Scientist: The target is an ASCH domain-containing protein from Vibrio cholerae: DLLLRGEKRASCSLEYWYSQKGELMPQVGHLQVVTNWDGKPICIIEITSVSKCQYNQVSEDFAASEGEGDKSLAWWQEAHRNFFSRECHELGIEFREDMLLVLEHFKVVYH

The starting antibody Fv, numbered sequentially along each chain, is: VH: QVQLVQSGAEVKKPGASVKVSCKASGYTSDDFWIHWVRQAPGQGLEWIGKIYVYDGDTHFNQKFEDRATLTVDRSTSTVYMELSSLRSEDTAVYYCAKRDEDHRSYWGQGTTVTVSS VL: DIQMTQSPSSLSASVGDRVTITCRTSGNVYGLLAWYQQKPGKAPKLLIYNANFLADAVPSRFSGSGSGTDYTLTISSLQPEDFATYYCQHYYGNPGTFGGGTKVEIK

Colleague: All structures and binding changes here are computed predictions, not measurements.

Scientist: With H: and L: marking the antibody chains and target residues unprefixed, the first trial is F to Y at position H:32 and Y to W at H:52. What do the old residues touch?

Colleague: H:F32, in CDR-H1, rests on D61, while H:Y52, in CDR-H2, lies against A64 and hydrogen-bonds to the S65 backbone. The pair is predicted to be beneficial and becomes the current lead. H:Y32 only grazes D61, but H:W52 covers D61, A64 and S65. The broader ring may suit this helix, though the trial cannot divide the credit.

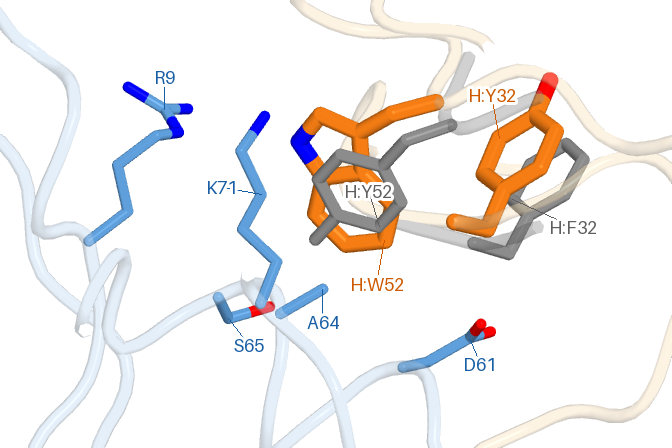
Y to W at H:52 and F to Y at H:32 near R9, D61, A64, S65 and K71, with old side chains gray, new ones orange and target residues blue. Throughout, dashed lines are the polar contacts of just the one model drawn; a bond that most other predictions lack is treated as absent in the text.

Scientist: What about N to K at position L:52?

Colleague: This CDR-L2 asparagine has no stable contact. The substitution is expected to help and joins the current lead. The lysine merely brushes N56, so the contacts don't explain the gain.

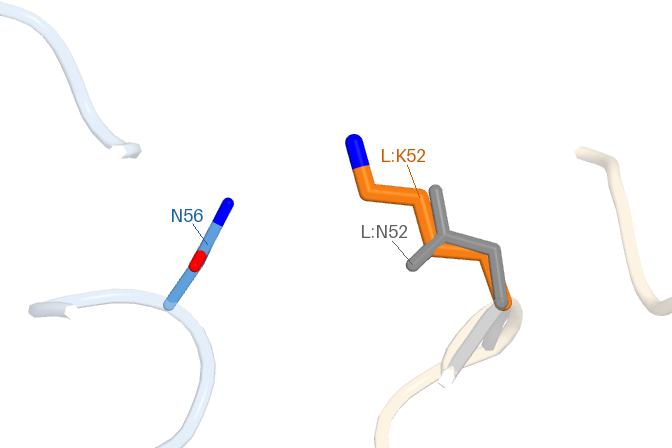
N to K at L:52, beside N56.

Scientist: Next come Y to W at H:54, D to Y at H:55, D to G at H:57 and R to H at H:99.

Colleague: H:Y54 packs against and hydrogen-bonds to R9. Both aspartates form salt bridges with K71, and H:R99, in CDR-H3, forms one with E60. The set is predicted to be severely damaging, with no reliable binding mode. Removing so much charge pairing is a plausible cause.

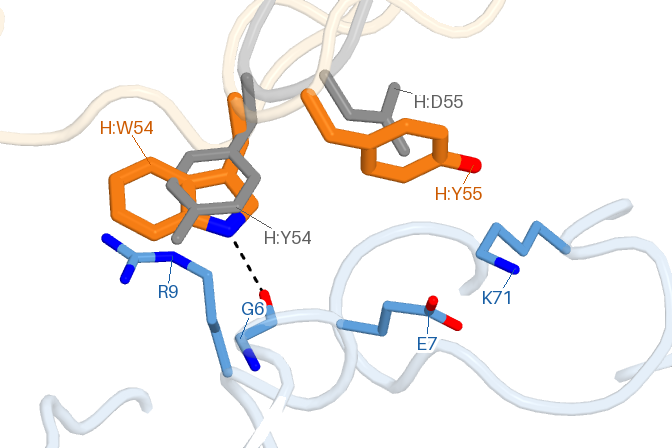
Y to W at H:54 and D to Y at H:55, with G6, E7, R9 and K71.

Scientist: And R to Y at H:99 with H to N at H:103?

Colleague: H:R99 pairs with E60, while H:H103 hydrogen-bonds to the Q57 backbone and leans on S59. This variant scores far below the current lead, and its placement is uncertain. Tyrosine cannot supply arginine's charge, but either substitution could be responsible.

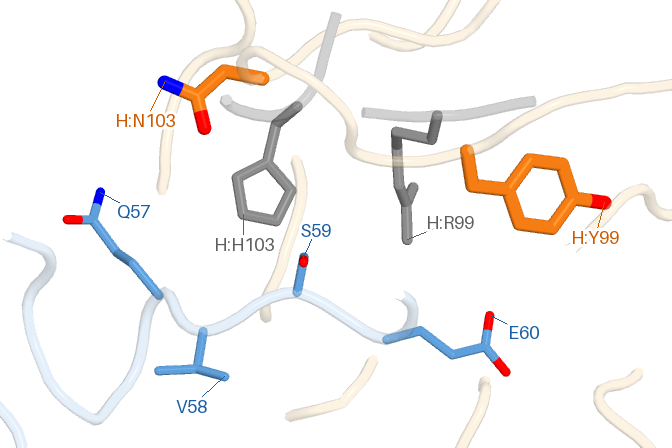
H to N at H:103 and R to Y at H:99, with Q57, V58, S59 and E60.

Scientist: Then what does H to N at H:103 do alone?

Colleague: It replaces just the ring that meets Q57 and S59, and is predicted to weaken binding greatly. Asparagine hardly reaches either residue, and L:N94 loses its hydrogen bond to the D70 backbone. Histidine probably offers a combination of reach and packing that the smaller amide lacks.

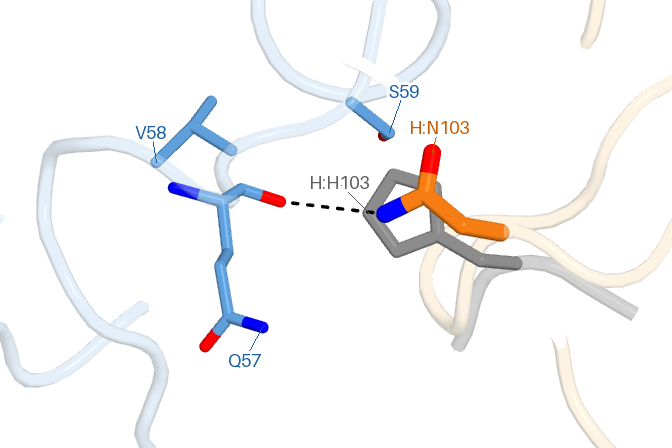
H to N at H:103, with Q57, V58 and S59.

Scientist: How about D to E at position H:57?

Colleague: The aspartate both packs against K71 and pairs with its charge. The substitution is predicted to be deleterious. Glutamate keeps the salt bridge but loses the packing, so its extra methylene may fit less well in this setting.

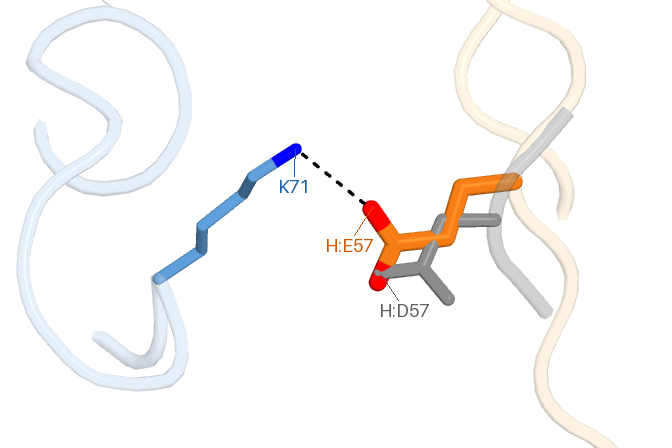
D to E at H:57, beside K71.

Scientist: Take D to S at H:30, Y to F at H:32, W to Y at H:52 and H to N at H:103.

Colleague: H:D30 has no lasting contact, H:Y32 skims D61, H:W52 spans D61, A64 and S65, and H:H103 meets Q57 and S59. The combination is expected to hurt badly. H:F32 and H:Y52 recover their original contacts, and the tyrosine also bonds to R9, but H:S30 and H:N103 hold nothing. H:E101 also loses contact with F62 and H105. The H:103 substitution alone could account for the drop.

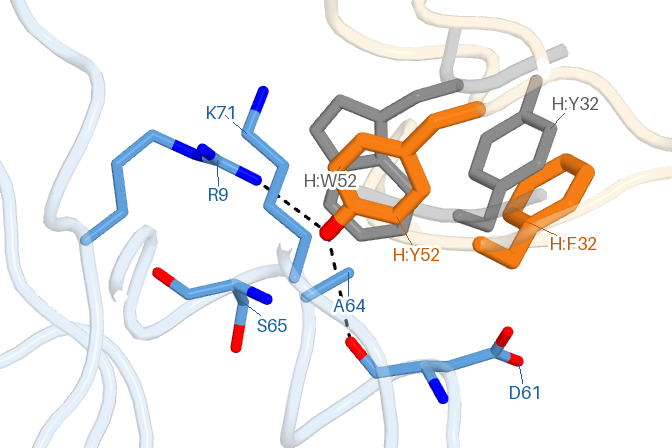
W to Y at H:52 and Y to F at H:32, with R9, D61, A64, S65 and K71.

Scientist: What about W to F at H:52 by itself?

Colleague: Tryptophan lies across D61, A64 and S65 there. The variant scores far below the current lead. Phenylalanine touches only A64, and H:E101 again loses F62 and H105, although H:W33 and H:H35 gain hydrogen bonds to E60. An aromatic ring alone seems insufficient, and tryptophan's breadth probably matters.

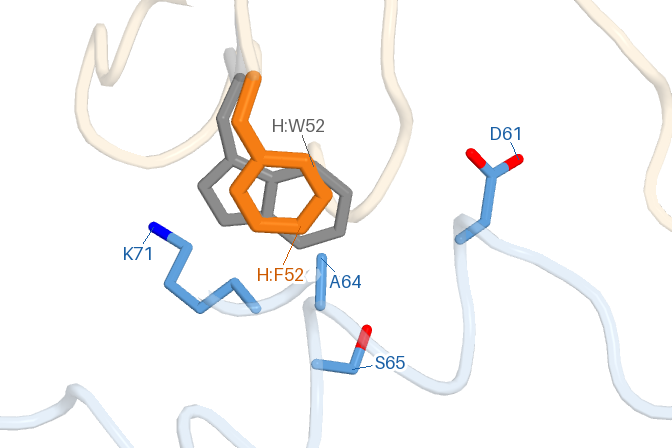
W to F at H:52, with D61, A64, S65 and K71.

Scientist: On the light chain, what does F to I at position L:53 do?

Colleague: This CDR-L2 ring sits against N56 and Q57. Replacing it is predicted to weaken binding sharply. Isoleucine keeps only Q57, while L:Y49 loses its hydrogen bond to Q57 and L:L32 leaves A74. A flat ring may cover these loop residues better than a branched chain.

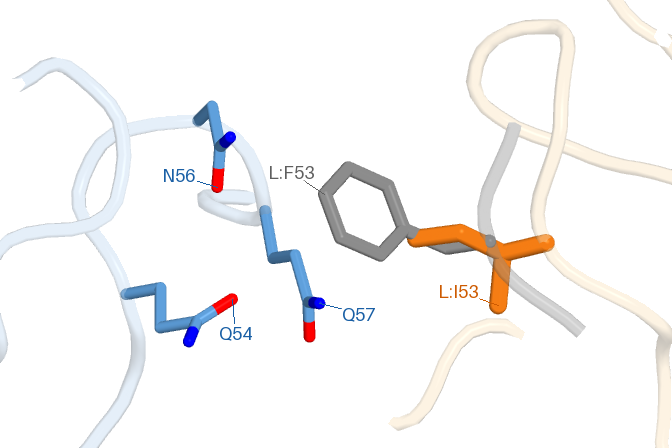
F to I at L:53, with Q54, N56 and Q57.

Scientist: Consider W to R at H:33, E to T at H:101, F to Q at L:53 and Y to M at L:92.

Colleague: H:W33 packs against E60, D61 and A64, and its backbone hydrogen-bonds to D61. H:E101 contacts F62 and H105, L:F53 covers N56 and Q57, and L:Y92 touches A74. The set is predicted to be highly deleterious, and no dependable complex emerges. Losing aromatic packing across both chains could explain that, without singling out a position.

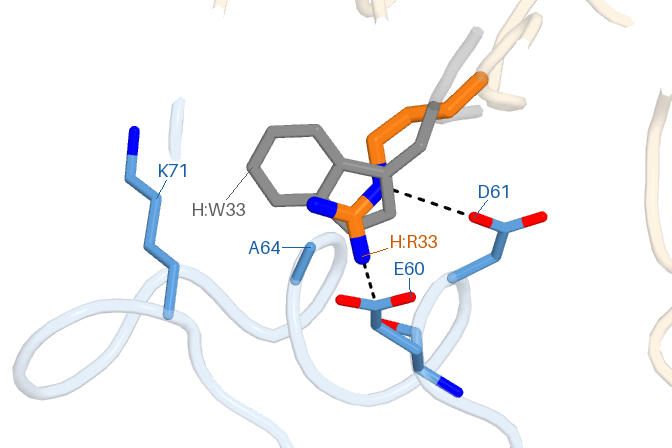
W to R at H:33, with E60, D61, A64 and K71.

Scientist: And F to D at L:53 alone?

Colleague: That again replaces the ring over N56 and Q57, and it is expected to hurt greatly. The binder has no well-defined position on the target. A short, charged side chain presumably cannot provide the ring's packing and is costly to shield from water.

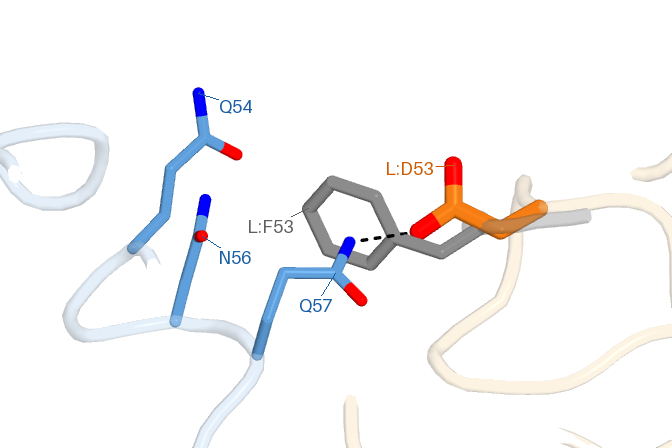
F to D at L:53, with Q54, N56 and Q57.

Scientist: What if D to E at H:57 accompanies H to N at H:103?

Colleague: The old residues engage K71 and the Q57 to S59 loop, respectively. The pair scores far below the current lead. H:E57 keeps both packing and salt bridge, and H:N103 manages the Q57 backbone bond, but the S59 contact is missing. L:Y91 also leaves E60, and L:N94 leaves D70. The hydrogen bond apparently cannot stand in for the whole histidine.

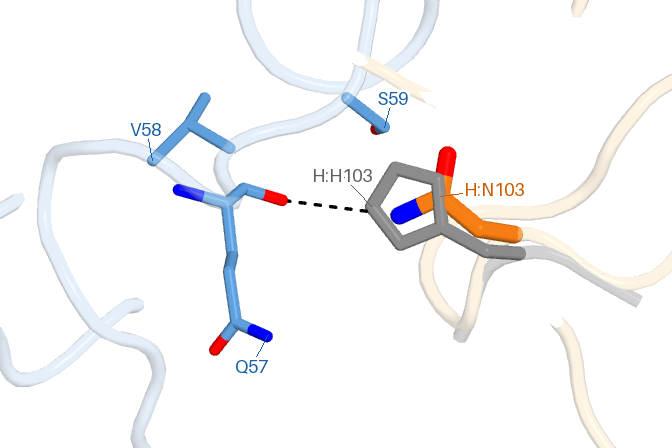
H to N at H:103, shown with Q57, V58 and S59.

Scientist: How does Y to L at position H:54 fare?

Colleague: The tyrosine packs against R9 and hydrogen-bonds to it. The substitution is predicted to be neutral, and the current lead stays. Leucine keeps the packing, while the R9 salt bridge passes from H:D31 to H:D30, and H:D31 bonds to S65 and H105. These shifts may offset the missing hydroxyl.

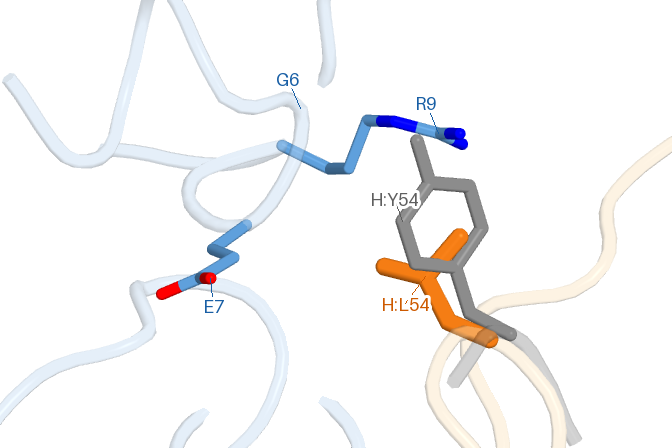
Y to L at H:54, with G6, E7 and R9.

Scientist: Now take D to I at H:30, I to M at H:34, D to E at H:57 and Y to K at L:30.

Colleague: H:D30 and H:I34 have no persistent contacts, H:D57 holds K71, and L:Y30 grazes Q77. The set is predicted to be advantageous and becomes the current lead. H:I30 brushes R9, H:M34 stays out of contact, H:E57 keeps both K71 interactions, and L:K30 still only grazes Q77. H:W52 gains packing with K71 and H:Y54 bonds to the G6 backbone, though some contacts elsewhere are lost. Since H:E57 alone scores below aspartate, the gain probably comes from its companions or the combination.

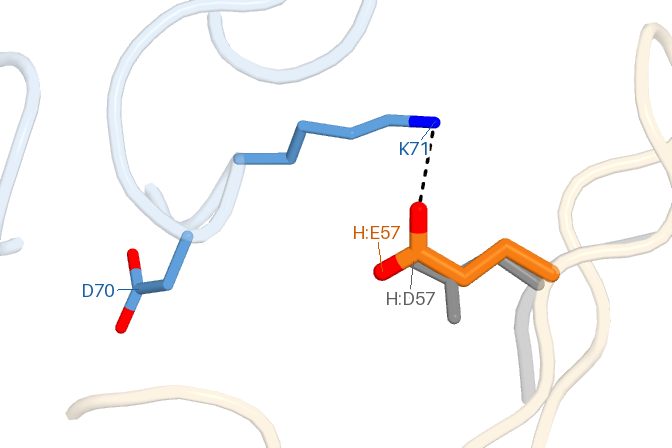
D to E at H:57, with D70 and K71.

Scientist: What about W to E at H:52?

Colleague: The tryptophan now touches D61, A64, S65 and K71. The substitution is predicted to be very damaging, with no trustworthy docking arrangement. Glutamate gives up the broad ring and would bring negative charge near D61, both likely penalties.

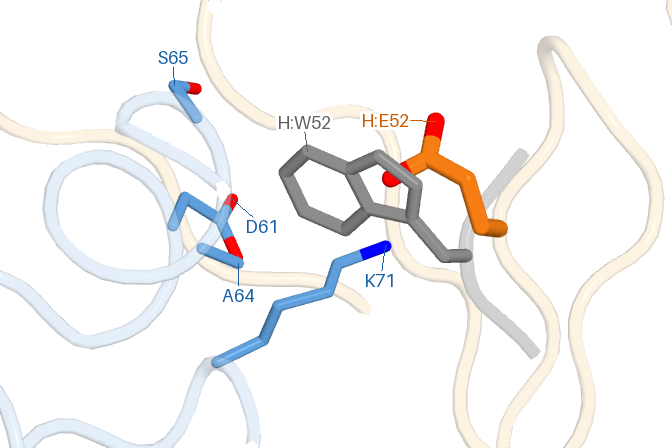
W to E at H:52, laid onto the earlier design's pose, with D61, A64, S65 and K71.

Scientist: And Y to Q at H:54, E to Y at H:101, F to P at L:53 and N to W at L:94?

Colleague: H:Y54 contacts G6 and R9, H:E101 meets F62 and H105, L:F53 covers N56 and Q57, and L:N94 bonds to the D70 backbone. The variant scores far below the current lead. H:Y101 packs against D61, F62 and H105 and hydrogen-bonds to S65 and H105. However, H:Q54 keeps only R9, L:P53 keeps only Q57, L:W94 finds no stable partner, and the H:R99 salt bridge to E60 disappears. Those losses probably outweigh any local gain.

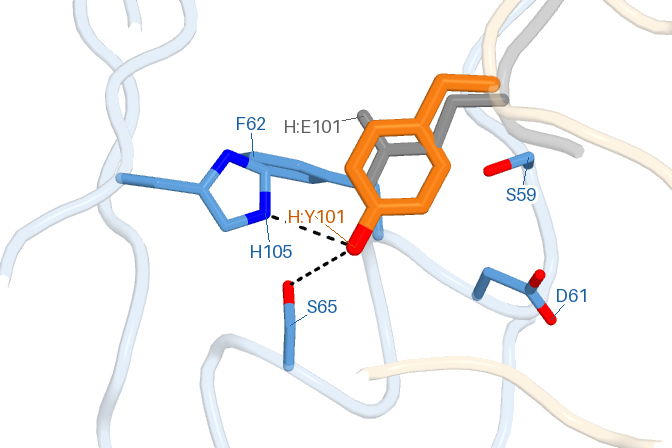
E to Y at H:101, with S59, D61, F62, S65 and H105.

Scientist: Which design is best overall?

Colleague: The current lead, which has a confidently modelled interface and is predicted to bind far more strongly than the start. It carries H:I30, H:Y32, H:M34, H:W52, H:E57, L:K30 and L:K52: VH: QVQLVQSGAEVKKPGASVKVSCKASGYTSIDYWMHWVRQAPGQGLEWIGKIWVYDGETHFNQKFEDRATLTVDRSTSTVYMELSSLRSEDTAVYYCAKRDEDHRSYWGQGTTVTVSS VL: DIQMTQSPSSLSASVGDRVTITCRTSGNVKGLLAWYQQKPGKAPKLLIYNAKFLADAVPSRFSGSGSGTDYTLTISSLQPEDFATYYCQHYYGNPGTFGGGTKVEIK

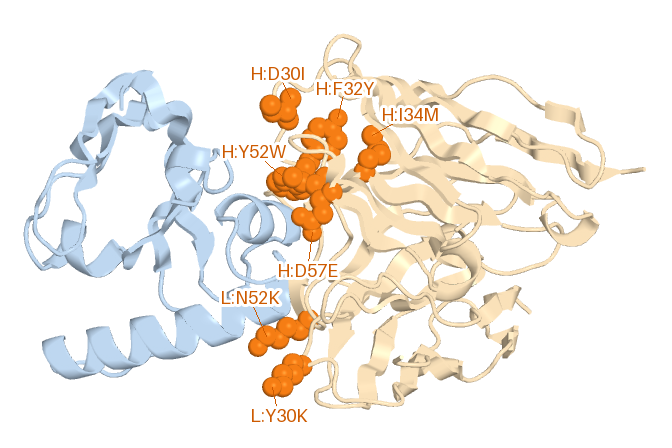
The final complex, with the target pale blue, the binder pale orange and side chains that differ from the start as orange spheres.

Scientist: So what does this target want from a binder?

Colleague: The predictions favor broad rings surrounded by matched charges. Single substitutions most clearly support tryptophan at H:52 over the D61 to S65 helix, histidine at H:103 against Q57 and S59, and phenylalanine at L:53 over N56 and Q57. H:W33 also covers the helix, though it is never varied alone.

Around these, the modelled interface pairs H:K50 and H:R99 with E60, acidic H:55 and H:57 with K71, and H:D31 with R9. H:54 appears to need packing against R9, from either tyrosine or leucine. The predictions argue against shrinking the key rings, putting acids at H:52 or L:53, or stripping several salt bridges at once.